Nanobody designs against elongation factor P from Erythrobacteraceae

The target was a protein annotated as elongation factor P from Erythrobacteraceae, possibly a single domain of it, and the binder was a 123-residue nanobody. Every structure here was computed, and every verdict on binding is a prediction drawn from a modelled interface rather than a measurement.

Target sequence: MAMLYIAGMTVRAFASILALCASFLPSASPVAAHDIGVVPQGRYQCALPGDAEGRAYVAMPDLSFRISSASRYSHVSGKGIYLFEGDTLVFTRGPLKDMRLRRIPGGLFQQVKSDGTLGRVRCNRIAR

Starting nanobody: QVQLQESGGGLVQPGGSLRLSCAASGDINSSKEMGWYRQAPGHQRELVAVKLSERFSYYTESVKGRFTISRDNARKMVYLQMNSLKPEDTAVYYCNAYHYPKDPSTGEVSNYWGQGTQVTVSS

Folding the sequences together gives this model.
């Protein structure tokens, strides 16, 4: 069949089309790399920050946690599971279940409430 | 503009209980964090309890297990149930509303206080 002889040409054209598709599909954009960050392992301390209106810094040790792997955390009351998608850390199991923290500049995490608004709690890494 | 009005304070004997109420008016529905602070004579105002989410509340160490914060968003009310009261709980108690906008790029925040309600624990 002329298909096999033309297959040499169609394989070239097909390879060219596949190369174009492959160049589009495997291309990692800088935006995708920023969206797939990791939560640095270590101990995290949480607090209400002080402000210029005179409210004092208030440590919240009961919210403190340790990130031990890509999906696990520990707390004084037990262990659990978290997800990190985009810039948001969500505790899905364990003592901190349903707490949400958004990564912000400076290696900090800011509380996010269930309706998407920010809370005042900030958490930062204090030890590896 | 948001206004907060506390009620439910009074004189109580040690071991007794009180329930403080905070009624909110104005744009309190956009407020996401409600709390109670207290100030004793000669001391700075201190955090007592704050409702961080539906699941989490924070309490200062001296009141853990004795005080409970709750809120009713539909009625614009916040409560502080105070059990096993001690003389060191004597203070003026203030309701507080802290509001952070949905868009963090604005940087706008709001911080509102009530007038306070006196709690006195003495024999």
């Amino acid at each position: 069949m002329a298909m096999l002889y033309i297959a040499g040409m169609t394989v070239r054209a097909f390879a060219s089309i596949l190369a174009l598709c492959a160049s589009f599909l495997p291309s990692a954009s800088p935006v995708a790399a920023h969206d797939i960050g990791v939560v640095p392992q270590g101990r995290y301390q949480c607090a209400l920050p002080g402000d210029a209106e005179g409210r004092a810094y208030v440590a919240m040790p009961d919210l403190s946690f340790r990130i031990s792997s890509a999906s696990r955390y520990s707390h004084v009351s037990g262990k659990g599971i978290y997800l990190f998608e985009g810039d948001t850390l969500v505790f899905t199991r364990g003592p901190l279940k349903d707490m949400r923290l958004r990564r912000i500049p400076g290696g900090l995490f800011q509380q996010v409430k269930s309706d998407g608004t920010l809370g005042r709690v900030r958490c930062n890494r204090i030890a590896r | 503009q948001v206004q907060l009005q506390e009620s439910g304070g009074g004189l109580v004997q040690p071991g007794g209980s009180l329930r403080l109420s905070c009624a909110a008016s104005g744009d309190i529905n956009s407020s996401k964090e409600m709390g109670w602070y207290r100030q004793a004579p000669g001391h700075q105002r201190e955090l007592v309890a704050v409702k961080l989410s539906e699941r989490f509340s924070y309490y200062t160490e001296s009141v853990k297990g004795r005080f409970t914060i709750s809120r009713d968003n539909a009625r614009k009310m916040v409560y502080l149930q105070m059990n096993s009261l001690k003389p060191e709980d004597t203070a003026v108690y203030y309701c507080n509303a802290y509001h952070y906008p949905k868009d963090p790029s604005t940087g706008e925040v709001s911080n509102y206080w009530g007038q306070g309600t006196q709690v006195t624990v003495s024999s």

Residues are numbered sequentially along each chain, not by an antibody scheme. The site consisted mostly of loops, with some strand and helix. The nanobody's CDR2 lay over target V58, M60 and L96 through M99, and reached Q111 and V121. CDR3 rested on target T117, L118 and R120, and that arginine also met binder E33 in CDR1 and Y37 in the framework. Each design was made from, and compared with, the baseline, meaning the best design up to that point.

Design 1. In silico, R55->Y/F56->Y lowered affinity sharply. In the baseline, binder R55 hydrogen-bonded to the backbone of target K97 and lay against K97 and D98, while binder F56 sat on target L96, K97 and M99. The variant could not be placed reliably, so its contacts were unknown. Removing a positive charge beside an aspartate or adding a hydroxyl to a largely hydrophobic patch could each have hurt. Neither CDR2 edit was kept.

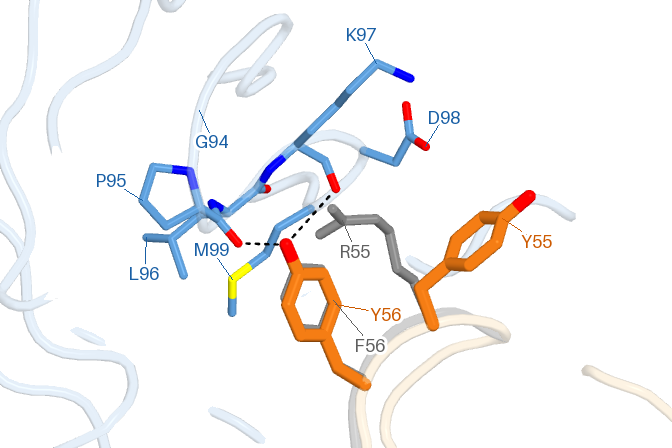
Binder R55->Y/F56->Y beside target G94 through M99, with old side chains in gray, new ones in orange and target residues in blue. Each close-up shows one of several predicted models, with close polar atoms joined by dashes; the text goes by what most predictions agree on, which may be fewer bonds.

Design 2. With Y98->M in CDR3, binding was expected to decrease relative to the baseline. Methionine still leaned on target R120, as tyrosine had, but binder E33 traded its salt bridge with that arginine for a hydrogen bond to its backbone. The tyrosine may have helped position R120 in a way that a flexible side chain could not. Y98 stayed.

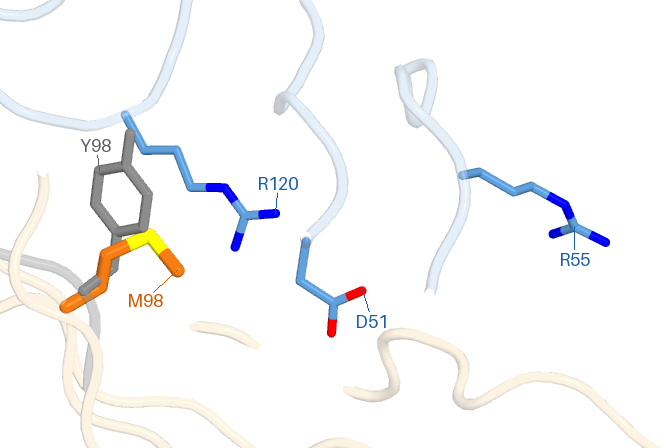
Binder Y98->M with target D51, R55 and R120.

Design 3. Carrying Y100->I, the nanobody was predicted to be a stronger binder than the baseline. The CDR3 tyrosine had contacted only target L118, whereas isoleucine reached both L118 and R120. A compact, branched hydrocarbon plausibly fitted better between the leucine and the aliphatic stem of the arginine. This design became the baseline.

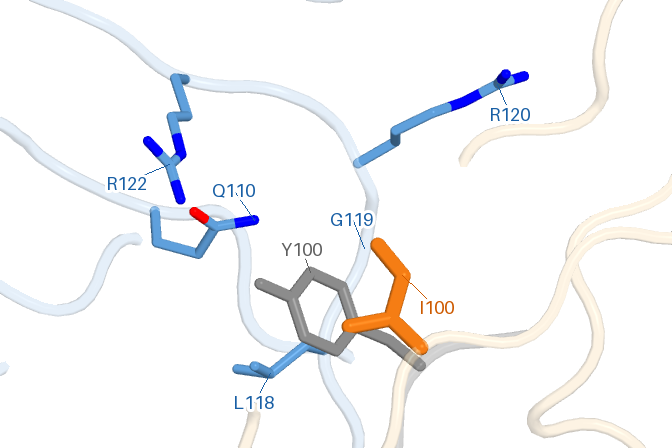
Binder Y100->I with target Q110, L118, G119, R120 and R122.

Design 4. Computed affinity after S31->D turned out about the same. In CDR1, binder S31 had made a backbone hydrogen bond to target K113 and rested on T117, while aspartate held no lasting contact. Binder S30 took over the backbone bond to K113 and binder I100 gained contact with target G119, which may have offset the loss. The edit was not kept.

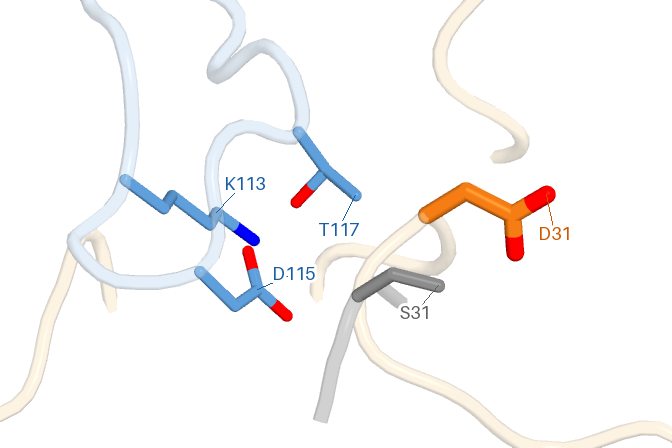
Binder S31->D with target K113, D115 and T117.

Design 5. In the model, Y58->F left affinity essentially unaltered. Both rings at this CDR2 position lay against target V58 and M60, which suggested that the hydrophobic ring did the work and the hydroxyl was dispensable. The baseline kept its tyrosine.

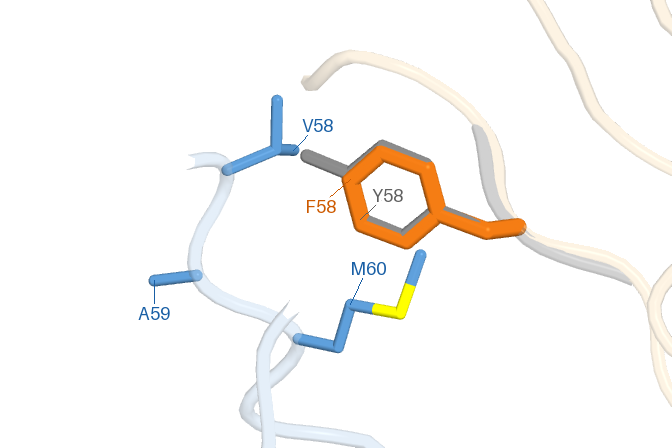
Binder Y58->F with target V58, A59 and M60, the old binder being laid onto the new pose.

Design 6. With S53->Y, binding was expected to stay roughly level with the baseline. The CDR2 serine had no stable partner, while tyrosine touched target M99 and Q111 and hydrogen-bonded to the backbone of target R100. Binder N111 also gained a hydrogen bond to target R55. However, binder R55 lost its packing against target D98, and binder F56 lost target M99. The new ring seemed to gain at its neighbours' expense, and it was not carried forward.

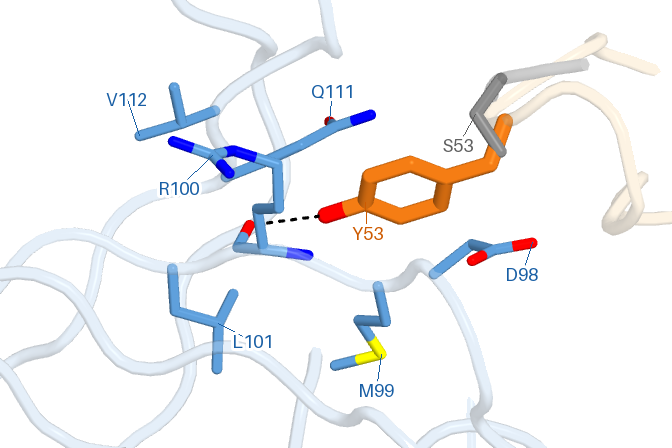
Binder S53->Y with target D98 through L101, Q111 and V112.

Design 7. Carrying Y98->Q, the nanobody was predicted to be a far weaker binder. Glutamine stayed against target R120 and added a hydrogen bond to it. Elsewhere, binder N96 bonded to target R55, binder I100 touched target G119, and binder N111 touched target E53. These gains did not explain the drop. One inference was that a small amide could not replace the broad face of a tyrosine beside an arginine. The edit was dropped.

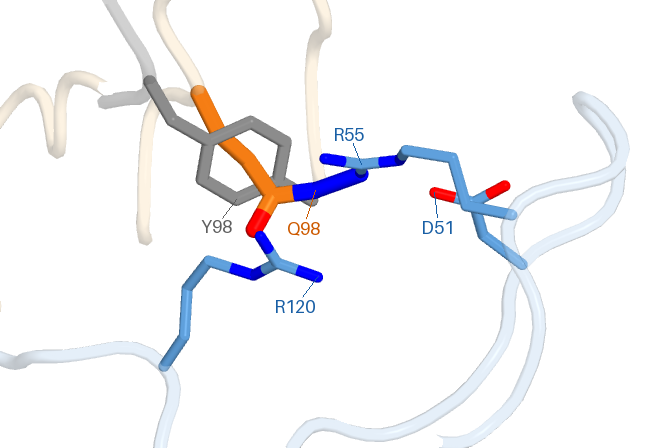
Binder Y98->Q with target D51, R55 and R120.

Design 8. Modelled affinity after K32->E/E33->Q turned out lower. Binder position 32 only grazed target K113, whether as lysine or glutamate. At position 33, the salt bridge to target R120 gave way to packing against it and to hydrogen bonds with its backbone and with target Q111. Losing the charge pair was the likelier cause, although the two CDR1 edits were not tested apart. Neither was kept.

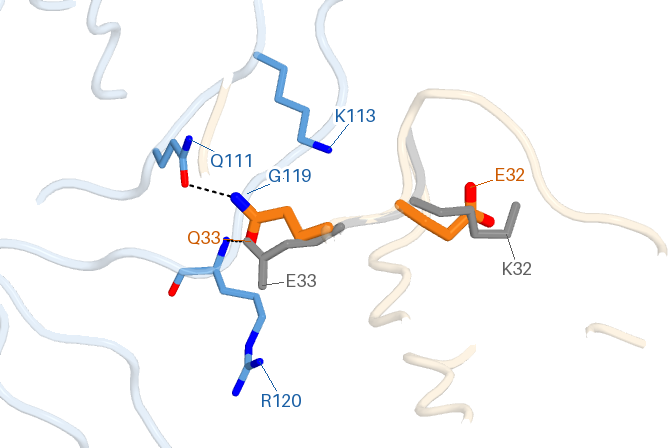
Binder K32->E/E33->Q with target Q111, K113, G119 and R120.

Design 9. In silico, S31->T/P104->M reduced affinity. Threonine kept the contact with target T117 and added D115, but lacked the serine's backbone hydrogen bond to target K113. In CDR3, proline had rested on target L118, while methionine merely brushed L118 and R122. Binder E33 gained a hydrogen bond to the backbone of target R120. Both edited positions gave something up, so neither could be singled out, and the baseline stood.

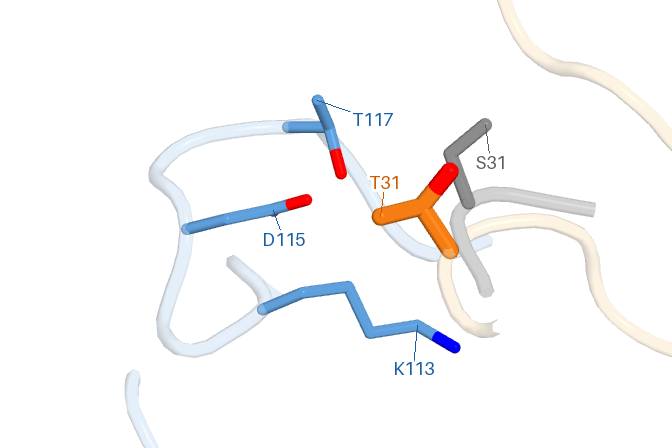
Binder S31->T with target K113, D115 and T117.

Design 10. With S30->T/Y98->R, binding was expected to fall steeply. Binder S30 had been in only marginal contact with target K113, and binder Y98 had lain against target R120. No trustworthy bound arrangement emerged for the variant. An arginine placed near target R120 and R55 could have been repelled, and the earlier losses at position 98 pointed the same way, but the threonine's share was unknown. Both edits were discarded.

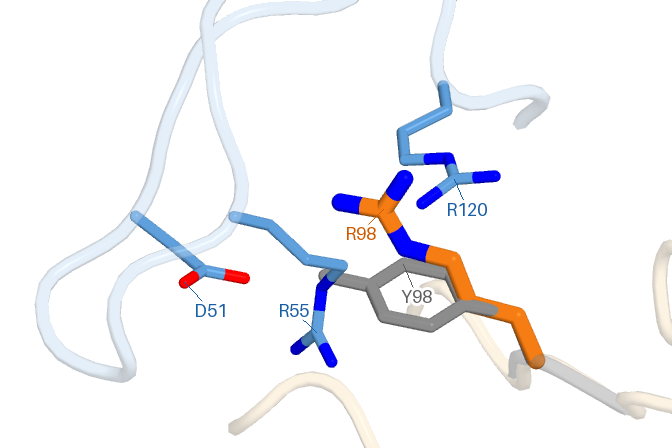
Binder Y98->R with target D51, R55 and R120, the variant being laid onto the earlier design's pose.

Design 11. Carrying S31->V/Y98->I, the nanobody was predicted to bind more weakly than the baseline. Valine lost the serine's hold on target K113 and T117. Binder K32 picked up both contacts and formed a salt bridge with target D115, while isoleucine still touched target R120. With CDR1 apparently compensated, the missing tyrosine was a reasonable suspect, though this pair could not establish that. The baseline was unchanged.

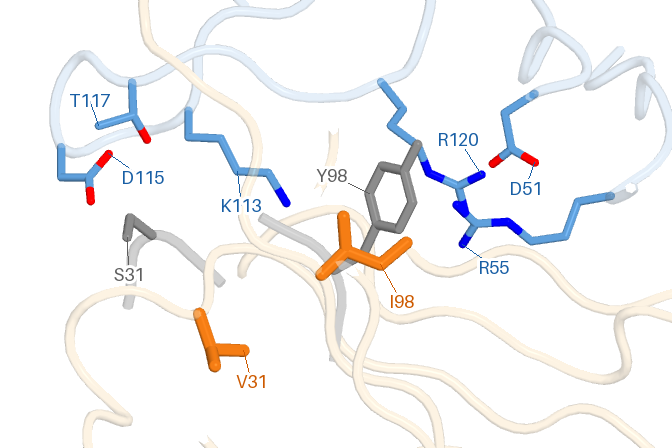
Binder S31->V/Y98->I with target D51, R55, K113, D115, T117 and R120.

Design 12. Computed affinity after Y98->F turned out lower. Phenylalanine kept the contact with target R120 and also reached target R55, so the contacts did not account for the decline. Since only the hydroxyl had been removed, position 98 appeared to need it as well as the ring, unlike binder position 58. Y98 was retained.

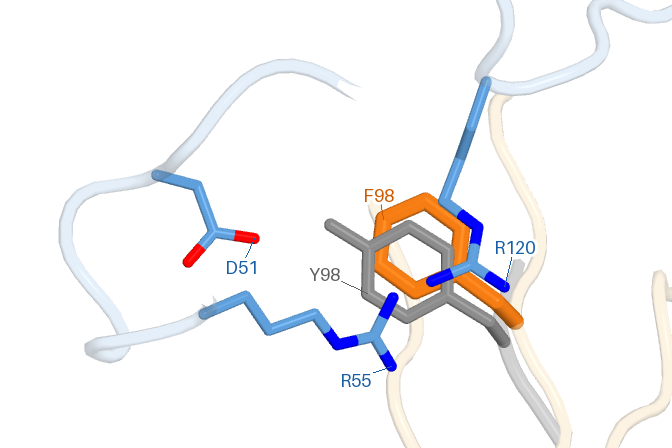
Binder Y98->F with target D51, R55 and R120.

Design 13. In the model, R55->D/Y98->W cut affinity severely. In the baseline, binder R55 formed a salt bridge with target D98 and a hydrogen bond to the backbone of target K97. The variant's position on the target was too uncertain to read contacts from. Aspartate would have set like charges together, and tryptophan may have been too bulky beside target R120, so either could have been responsible. Neither was kept.

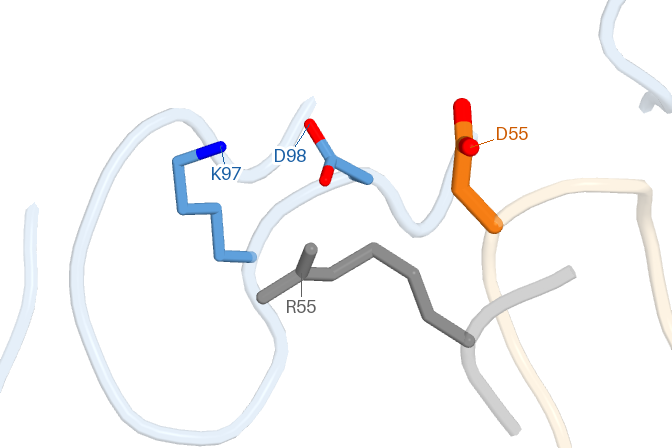
Binder R55->D with target K97 and D98.

Design 14. With P104->Q, binding was expected to remain about level. Glutamine gave up the proline's contact with target L118 and found no consistent partner. Meanwhile, binder N96 bonded to target R55 and binder N111 touched target E53. Either the proline's contact was worth little or these gains balanced it. The proline stayed.

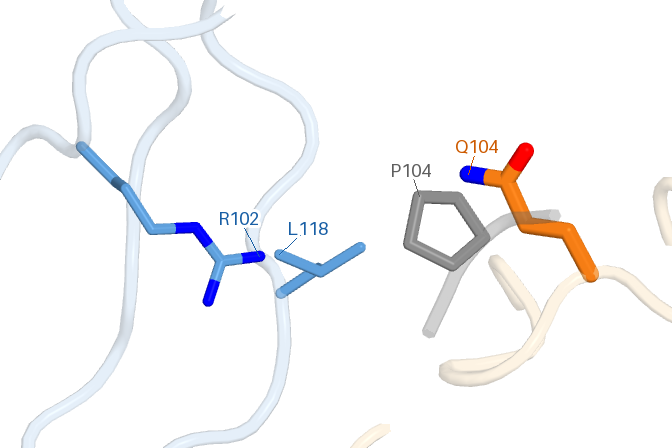
Binder P104->Q with target R102 and L118.

Design 15. Carrying P104->I, the nanobody was predicted to bind much as the baseline did. Isoleucine rested on target L118 just as proline had. With a polar and a hydrophobic replacement both making little difference, this part of CDR3 looked peripheral. The edit was not adopted.

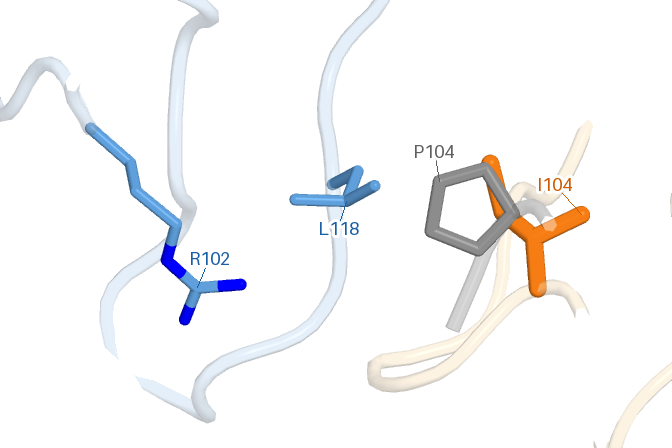
Binder P104->I with target R102 and L118.

Design 16. Modelled affinity after K32->Y turned out higher. Lysine and tyrosine each only skimmed target K113, so the contacts offered no explanation. Removing a positive charge near that lysine may have helped, or the ring may have steadied CDR1. Glutamate had also removed the positive charge in design 8, but E33->Q obscured its effect. This design became the baseline.

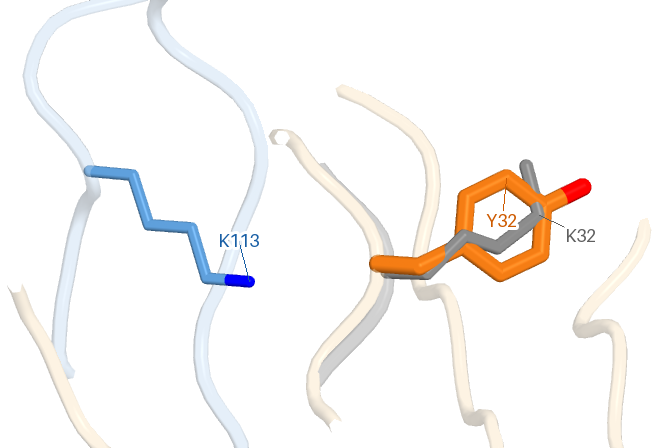
Binder K32->Y with target K113.

Design 17. In silico, S31->F/S57->T raised affinity. Phenylalanine preserved the backbone hydrogen bond to target K113 and exchanged the serine's contact with T117 for packing along target K113, S114 and D115. Position 57 in CDR2 had no lasting target contact as either serine or threonine. Binder Y37 and W113 also settled against target R55, and binder F56 reached target L63. The ring's wider coverage of the loop was the more visible explanation, but an indirect effect of the threonine could not be excluded. Both edits were kept.

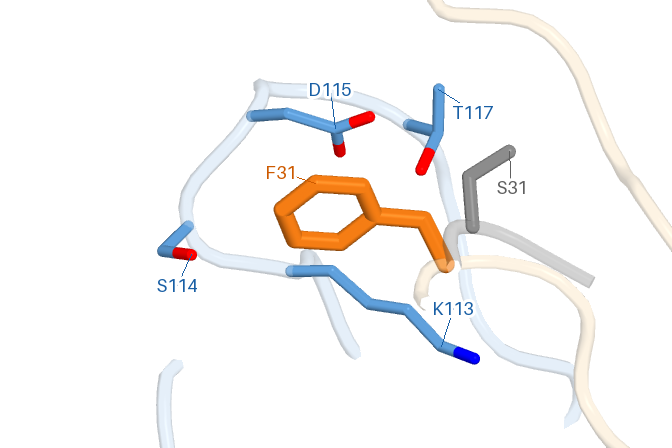
Binder S31->F with target K113, S114, D115 and T117.

Design 17 was the best overall, differing from the start by S31->F/K32->Y/S57->T/Y100->I. Its interface was modelled with confidence, and it was predicted to bind far better than the starting nanobody.

Final nanobody: QVQLQESGGGLVQPGGSLRLSCAASGDINSFYEMGWYRQAPGHQRELVAVKLSERFTYYTESVKGRFTISRDNARKMVYLQMNSLKPEDTAVYYCNAYHIPKDPSTGEVSNYWGQGTQVTVSS

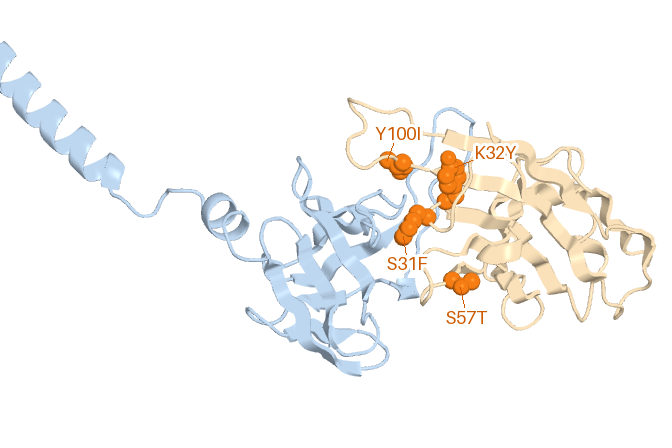
The final complex, with the target in pale blue, the binder in pale orange and the side chains that differ from the start as orange spheres.

Taken together, the predictions favored a binder that surrounded target R120 with an acid at position 33, tyrosines at 37 and 98, and a compact hydrophobic residue at 100 that also covered target L118. Binder Y98 looked especially demanding, since every design that replaced it fared worse, even when the replacement added contacts. In CDR2, the favored arrangement paired binder R55 with target K97 and D98, binder F56 with target L63, L96 and M99, and an aromatic ring at binder 58 with target V58 and M60. In CDR1, it placed aromatics at 31 and 32 near the target K113 loop, though F31 was only tested together with T57. Binder L47 on target V58, L52 on target M60 and V121, and the salt bridge from K64 to target D62 appeared in both the starting and final models but were never varied.

The predictions argued against replacing binder Y98 and, on evidence from paired edits only, against neutralizing binder E33 or giving up binder R55. They offered little reward for tyrosine at binder 53 or for the replacements tried at 104.